A nanobody against the ribosomal silencing factor RsfS

The target is RsfS from Candidatus Tectomicrobia: MLSIEEKTRICALAADSRKANGILVLDVGPLSSIADRFLICSGSSDRQVRAIADAIREELSKQGEKPLAVEGYDQGTWILIDCADLILHVFDDETREFYNLEHLWHQAAKIDVAGLSPAPVAGG

The starting binder is a nanobody: QVQLQESGGGLVQAGESLRLSCAASGGTLSDLNNGWFRQAPGKEREFVASITIFGITTYAMDFVKGRFTISRDNSKNTLYLQMNSLKPEDTAVYYCAASNRYLFGMKDSAYDYWGQGTQVTVSS

The two are predicted to dock like this:
Amino acid sequence: MLSIEEKTRICALAADSRKANGILVLDVGPLSSIADRFLICSGSSDRQVRAIADAIREELSKQGEKPLAVEGYDQGTWILIDCADLILHVFDDETREFYNLEHLWHQAAKIDVAGLSPAPVAGG
Amino acid sequence: QVQLQESGGGLVQAGESLRLSCAASGGTLSDLNNGWFRQAPGKEREFVASITIFGITTYAMDFVKGRFTISRDNSKNTLYLQMNSLKPEDTAVYYCAASNRYLFGMKDSAYDYWGQGTQVTVSS
Repeated sequence: MLSIEEKTRICALAADSRKANGILVLDVGPLSSIADRFLICSGSSDRQVRAIADAIREELSKQGEKPLAVEGYDQGTWILIDCADLILHVFDDETREFYNLEHLWHQAAKIDVAGLSPAPVAGG
Repeated sequence: QVQLQESGGGLVQAGESLRLSCAASGGTLSDLNNGWFRQAPGKEREFVASITIFGITTYAMDFVKGRFTISRDNSKNTLYLQMNSLKPEDTAVYYCAASNRYLFGMKDSAYDYWGQGTQVTVSS
């Protein structure tokens, strides 16, 4: 029901409300049929990672949206939330650095989210 | 229904290289997590390497330290395992596997589809 723009904004603001690190939105649709966008962010602990995921799911639920799948919740090191055209990746900081998903997808354009500051280019 | 068929196994001398292939039909490998497992006689099947739908590769650390490379050719719907510097302890039946899950797993229970296996024998 939500447009990709509304869904992206809601999820990004929900992650920000739990102090997620480095909220990054990638336009992956031109590169893959998996989804149109990835949202990548991280937390400093498994507890924070789960709290970020909970906030995202709660805000989507208020809009009548339910994820198609949620994986990795119990471990809290990499939680994936499949919202069809948007896939959310909530990592802990260490796991984010290890897999470096954003480098792997560096050809994808970055999308600015209204109400959020873009991630710093040099400090990424 | 996804069907997987391994090929490229055989008898080689220690220090040589071998490339295993896994052709898929009835589904698209790039829409699935893909993995290689192996089973030596009298041992449990063990994880070798995986590639996710996001392109993230993971290797079993202790016995594949830079010797093995997993890759996928989407135009041929084929998964590969390049095995270099082969050792007698690499002797095993190698299995191709695939999963509908988004996040990879290191246990065979995390995979939904399996090939029949291809024998690799490394002589000293």

Both chains are numbered sequentially, without an antibody numbering scheme. Every structure and binding effect described here is computed, not measured.

The site combines hydrophobic and aromatic strand residues (Phe38, Trp78, Leu80, Ile87, His89), the acidic Glu71 and Asp82, loop residue Ile34, and helical residues Tyr99, Leu101, Leu104 and Trp105. The binder approaches with positions 53, 54 and 56 in CDR2 and 102 to 104 in CDR3. Each candidate changes the binder and is compared with the current lead, initially the starting design.

The first candidate carries I53A and Y102P. Binder Ile53 rests on target Ile34, while Tyr102 lies against target Glu71, Leu80 and Asp82, hydrogen-bonding to Asp82 and, through the backbone, to Glu71. It ranks far worse, with no reliable pose. Proline lacks a backbone NH and alanine offers little surface, so either could be responsible.

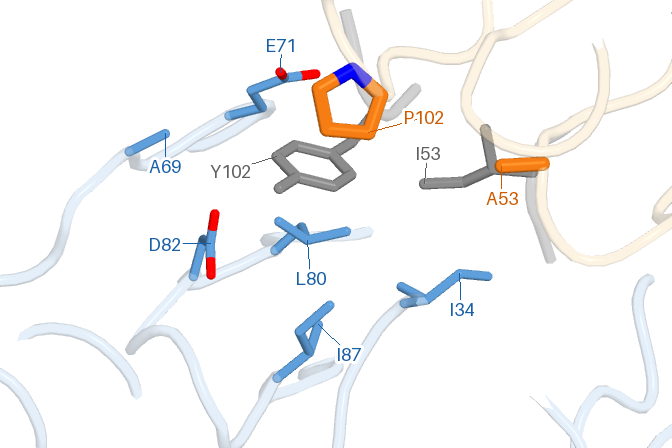
Y102P and I53A laid onto the starting pose near target Ile34, Glu71 and Asp82, with old side chains gray, new ones orange and target residues blue. These views use one predicted model apiece and draw its polar contacts as dashes; the text counts only contacts that most of the models share.

Next come D31N, G55F, I56Y and L103H. Asp31, in CDR1, grazes target Ser33, and Gly55 grazes target Leu104. Ile56 contacts target Trp78, Tyr99 and Leu101; Leu103 contacts Glu71, Trp78 and Leu80, with a backbone hydrogen bond to Glu71. Predicted affinity decreases sharply, and the binder cannot be placed with confidence. The added rings may crowd the interface.

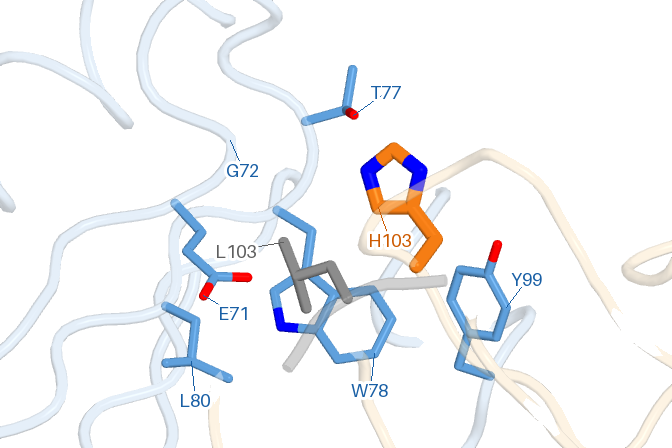
L103H near target Glu71, Trp78 and Leu80.

Another candidate combines F54V, G55F, Y102W and L103K. Alongside the Gly55, Tyr102 and Leu103 contacts just described, binder Phe54 nestles among target Phe38, Trp78, Leu80, Ile87 and His89, with a backbone hydrogen bond to Trp105. It is predicted to bind far worse, and its pose is uncertain. Valine probably underfills that hollow, and lysine brings charge to a greasy patch.

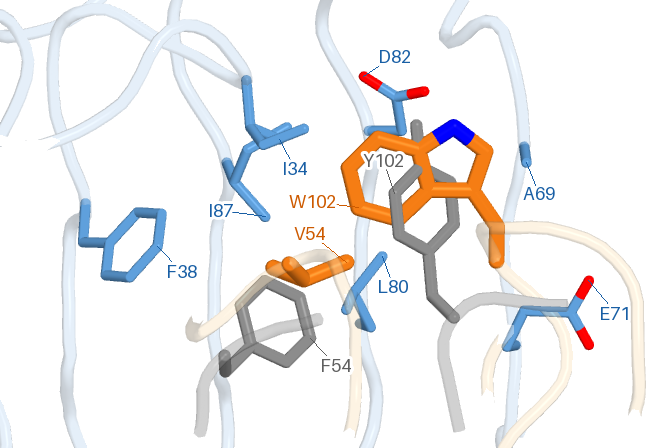
F54V and Y102W near target Phe38, Glu71, Leu80 and Asp82.

R101K and Y102K alter binder Arg101, which only brushes target Glu71, and Tyr102, the partner of target Asp82. The candidate ranks better and becomes the current lead. Lys101 now lies against Glu71. Lys102 keeps the backbone bond to Glu71, contacts Leu80, Asp82 and Ile87, and forms a salt bridge with Asp82. Lysine plausibly suits this spot because its hydrocarbon stem covers hydrophobic residues while its tip meets an acid, though the two changes share the credit.

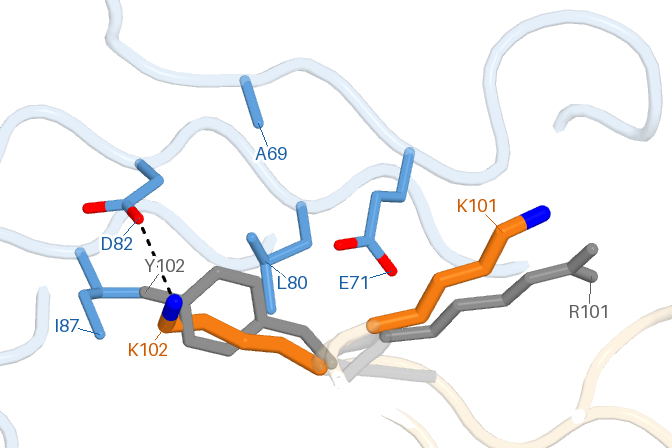
Y102K and R101K beside target Glu71, Leu80, Asp82 and Ile87.

I56V and K102P shorten the residue touching target Trp78, Tyr99 and Leu101 and replace the new salt-bridging lysine. The pair is predicted to impair binding severely. No dependable pose emerges; proline cannot supply the charge and may distort the backbone beside Glu71.

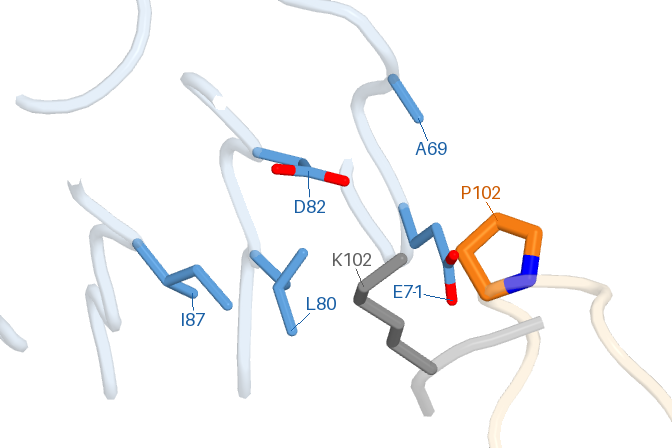
K102P laid onto the current lead's pose near target Glu71 and Asp82.

With T58R and K102R, arginines replace binder Thr58, which skims target Tyr99, and Lys102, paired with target Asp82. The candidate ranks far worse and has no trustworthy pose. Charge at 102 is preserved, so the trouble may be arginine's broader tip or the change at 58.

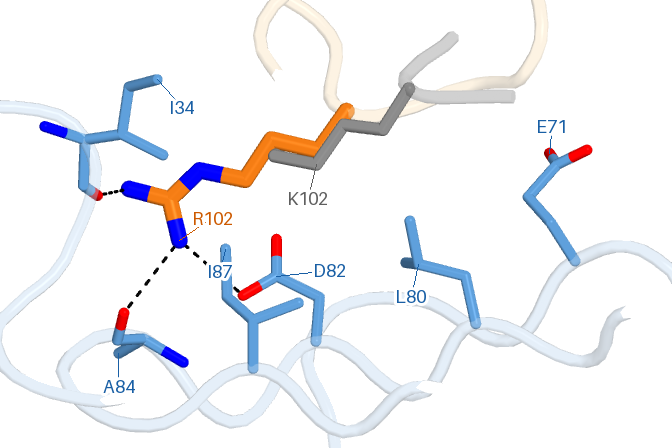
K102R near target Leu80, Asp82 and Ile87.

I53W, F54L, K101R and F104L then alter the binder residues meeting target Ile34, the hollow around Phe38, Glu71 and Tyr99, respectively. Predicted affinity decreases greatly. Trp53 spreads onto Phe38 and Ile87, and Asp31 engages Ser33 and Ile34. However, Leu54 misses Leu80 and Ile87, Arg101 hardly reaches Glu71, Leu104 has no lasting partner, and Lys102 no longer presses against Asp82 or Ile87. The new contacts apparently cannot offset these losses.

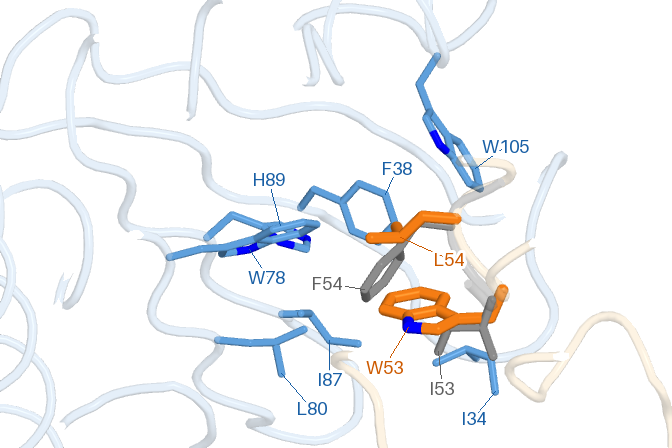
F54L and I53W among target Ile34, Phe38, Trp78 and Ile87.

I53L and F104L put leucines where binder Ile53 meets target Ile34 and binder Phe104 meets target Tyr99. The candidate ranks about the same, and the current lead stays. Leu53 still touches Ile34, the binder's Leu104 loses steady contact, and Asp31 gains a hydrogen bond to target Ser33. The Phe104 contact may be dispensable, or the new bond may compensate.

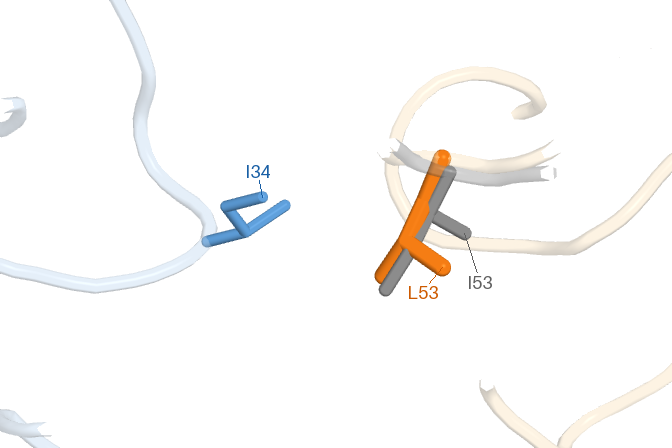
I53L beside target Ile34.

I53V and I56V trim the isoleucine on target Ile34 and the one on target Trp78, Tyr99 and Leu101. This candidate is predicted to bind better and becomes the current lead. Val53 retains Ile34; Val56 retains Trp78 and Tyr99 but releases Leu101. Binder Lys102 lies less closely against Asp82 but keeps its salt bridge. These contacts do not explain the gain, though it points to proline as the likelier culprit in the earlier I56V and K102P pair.

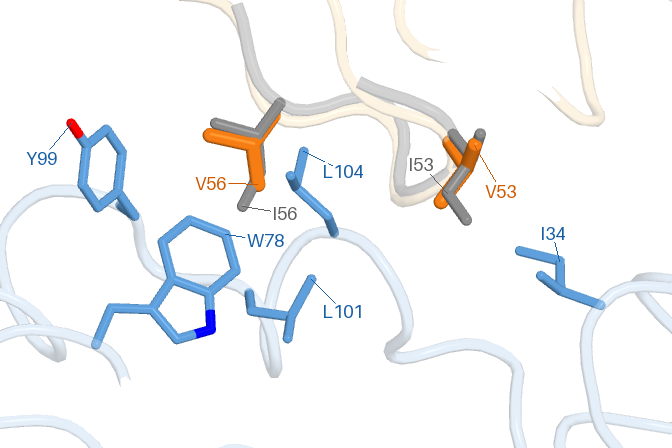
I56V and I53V near target Ile34, Trp78, Tyr99 and Leu101.

K101R and K102P replace the lysines engaging target Glu71 and Asp82. Predicted affinity decreases steeply, leaving no credible pose. Proline at 102 again accompanies a large loss, consistent with a need for the backbone bond to Glu71, although it never appears alone.

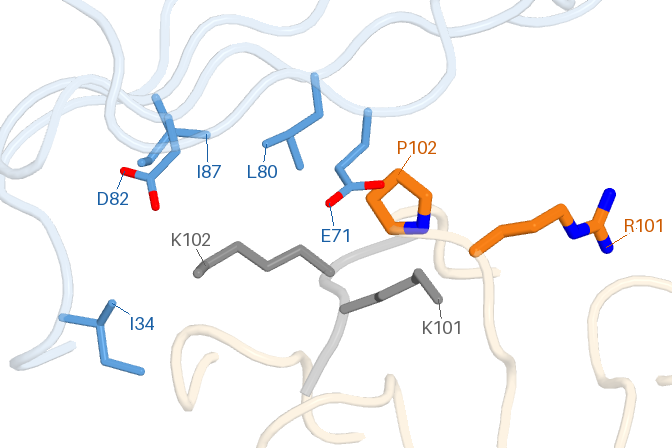
K102P and K101R near target Glu71, Leu80 and Asp82.

F54Q and L103H alter the two binder residues that share target Trp78 and Leu80. The changes are predicted to impair binding heavily, and the placement is unreliable. Burying polar groups against these nonpolar surfaces probably costs hydration without repaying it.

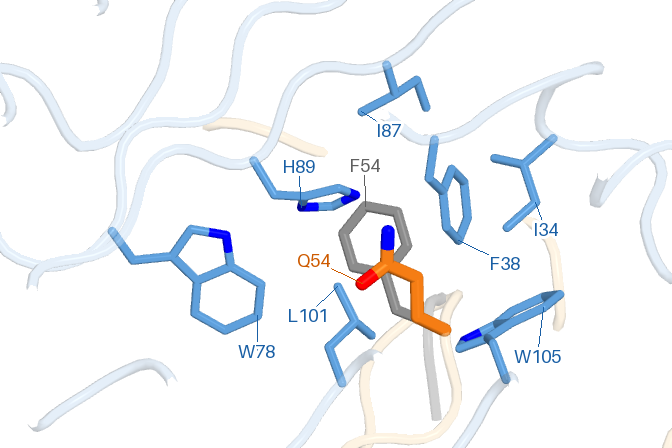
F54Q laid onto the current lead's pose among target Phe38, Trp78 and His89.

The following candidate carries K101R, K102L, F104A and G105R. The lysines engage target Glu71 and Asp82, Phe104 touches target Tyr99, and Gly105 has no stable partner. It ranks far worse. Arg105 gains a salt bridge to Glu71 and Asp31 bonds to Ser33, but Arg101 loosens from Glu71 and Ala104 leaves Tyr99. Leu102 keeps the backbone bond while losing Ile87 and the Asp82 salt bridge, for which a bridge elsewhere seems no substitute.

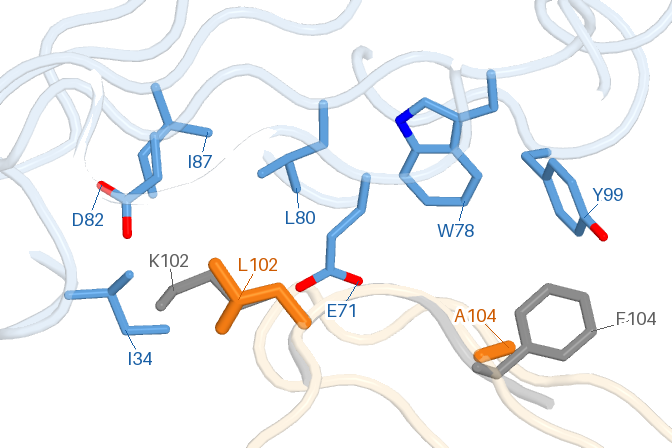
K102L and F104A near target Glu71, Asp82 and Tyr99.

F54L, V56S, K102S and F104P affect the binder's contacts with the target's Phe38 hollow, Trp78, Asp82 and Tyr99. The result is predicted to bind much worse, with no convincing pose. Every replacement is smaller, so too much contact surface probably disappears at once.

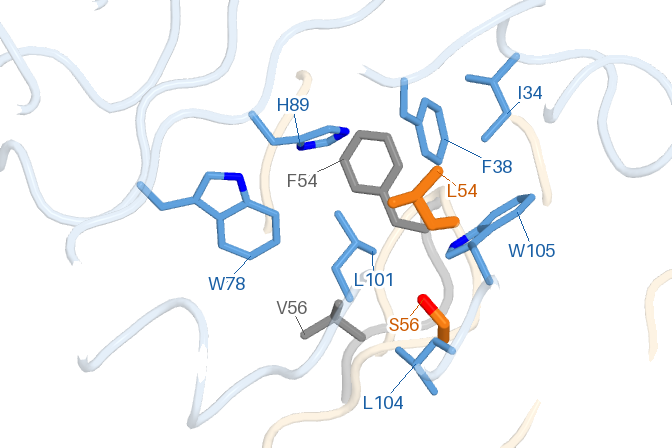
F54L and V56S laid onto the current lead's pose near target Phe38, Trp78 and His89.

D31L and F104K replace binder Asp31, at the fringe of target Ser33, and Phe104, against target Tyr99. Predicted affinity decreases. Leu31 reaches Ile34, and Lys104 both touches and hydrogen-bonds to Tyr99. The contacts leave the decline unexplained, but they show that an extra hydrogen bond need not mean a better design.

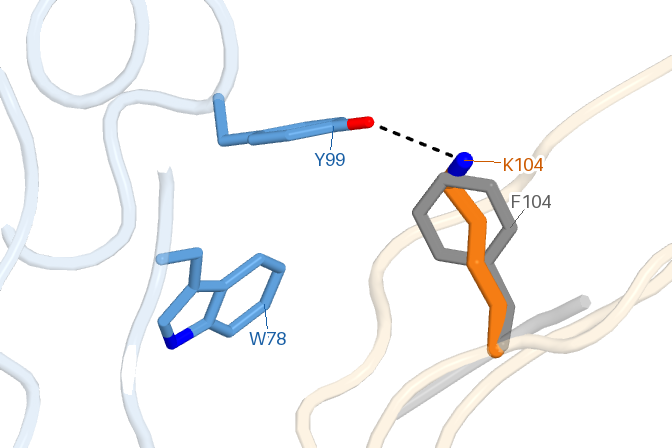
F104K beside target Trp78 and Tyr99.

T58Q and K102F change the threonine near target Tyr99 and the lysine paired with target Asp82. The candidate ranks far worse, and its pose is doubtful. Phenylalanine offers the acid neither lysine's charge nor tyrosine's hydroxyl, a plausible cause, though Gln58 may contribute.

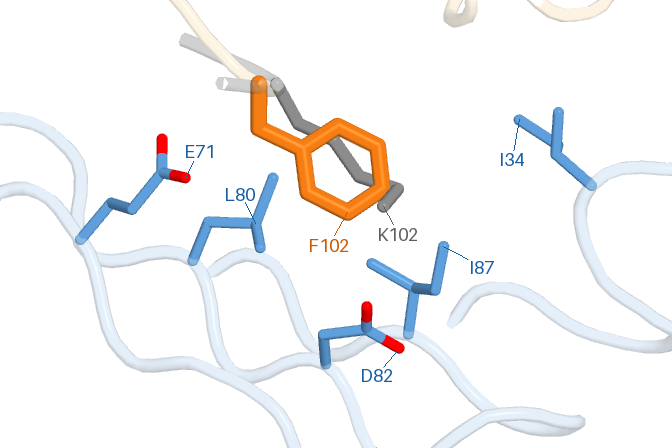
K102F near target Glu71, Leu80, Asp82 and Ile87.

N33S in CDR1, T52N in CDR2, and N100K and M106R in CDR3 all replace residues without a steady target contact. Together they are predicted to improve binding, giving a new lead. Only Asn52 reaches the target, brushing Trp78, while binder Phe104 now also rests on Trp78. Altered loop shape or added positive charge near an acidic site might help, but no single change can be credited.

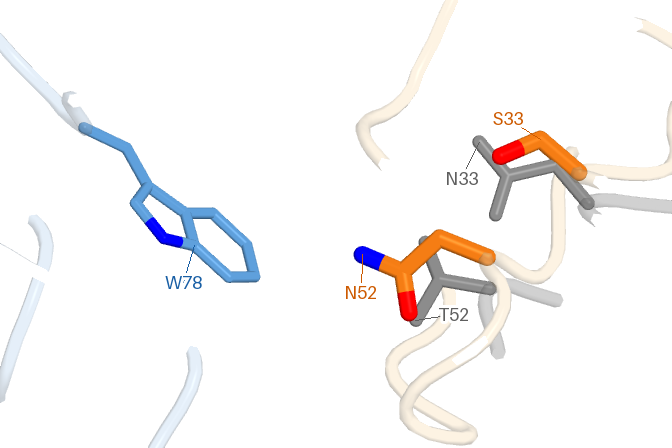
T52N and N33S, with target Trp78.

This design is the best overall and ranks far better than the start, with a confidently predicted interface. It carries N33S, T52N, I53V, I56V, N100K, R101K, Y102K and M106R.

Its sequence is: QVQLQESGGGLVQAGESLRLSCAASGGTLSDLSNGWFRQAPGKEREFVASINVFGVTTYAMDFVKGRFTISRDNSKNTLYLQMNSLKPEDTAVYYCAASKKKLFGRKDSAYDYWGQGTQVTVSS

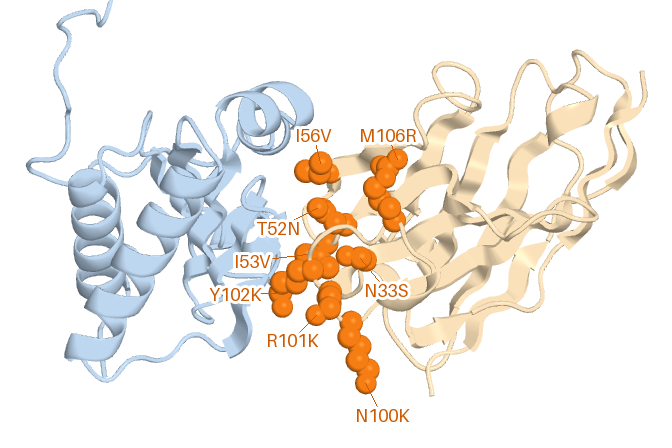
The final complex, with the target pale blue, the binder pale orange and side chains that differ from the start as orange spheres.

The predictions favor a hydrophobic center bordered by lysines. Binder Phe54 fills the hollow formed by target Phe38, Trp78, Leu80, Ile87 and His89, while Leu103 covers Trp78 and Leu80. Small branched side chains suit 53 and 56, facing target Ile34 and the Trp78 and Tyr99 rings. Lysine is favored at 101, against target Glu71, and at 102, reaching target Asp82, with the backbone bonds from 102 and 103 to Glu71 intact. Phe104 touches target Trp78 and Tyr99 but appears more negotiable.

The predictions disfavor smaller or polar residues at 54, phenylalanine at 55, histidine or lysine at 103, and replacements for Lys102, especially proline. Because these changes always come with others, each warning remains an inference from combinations.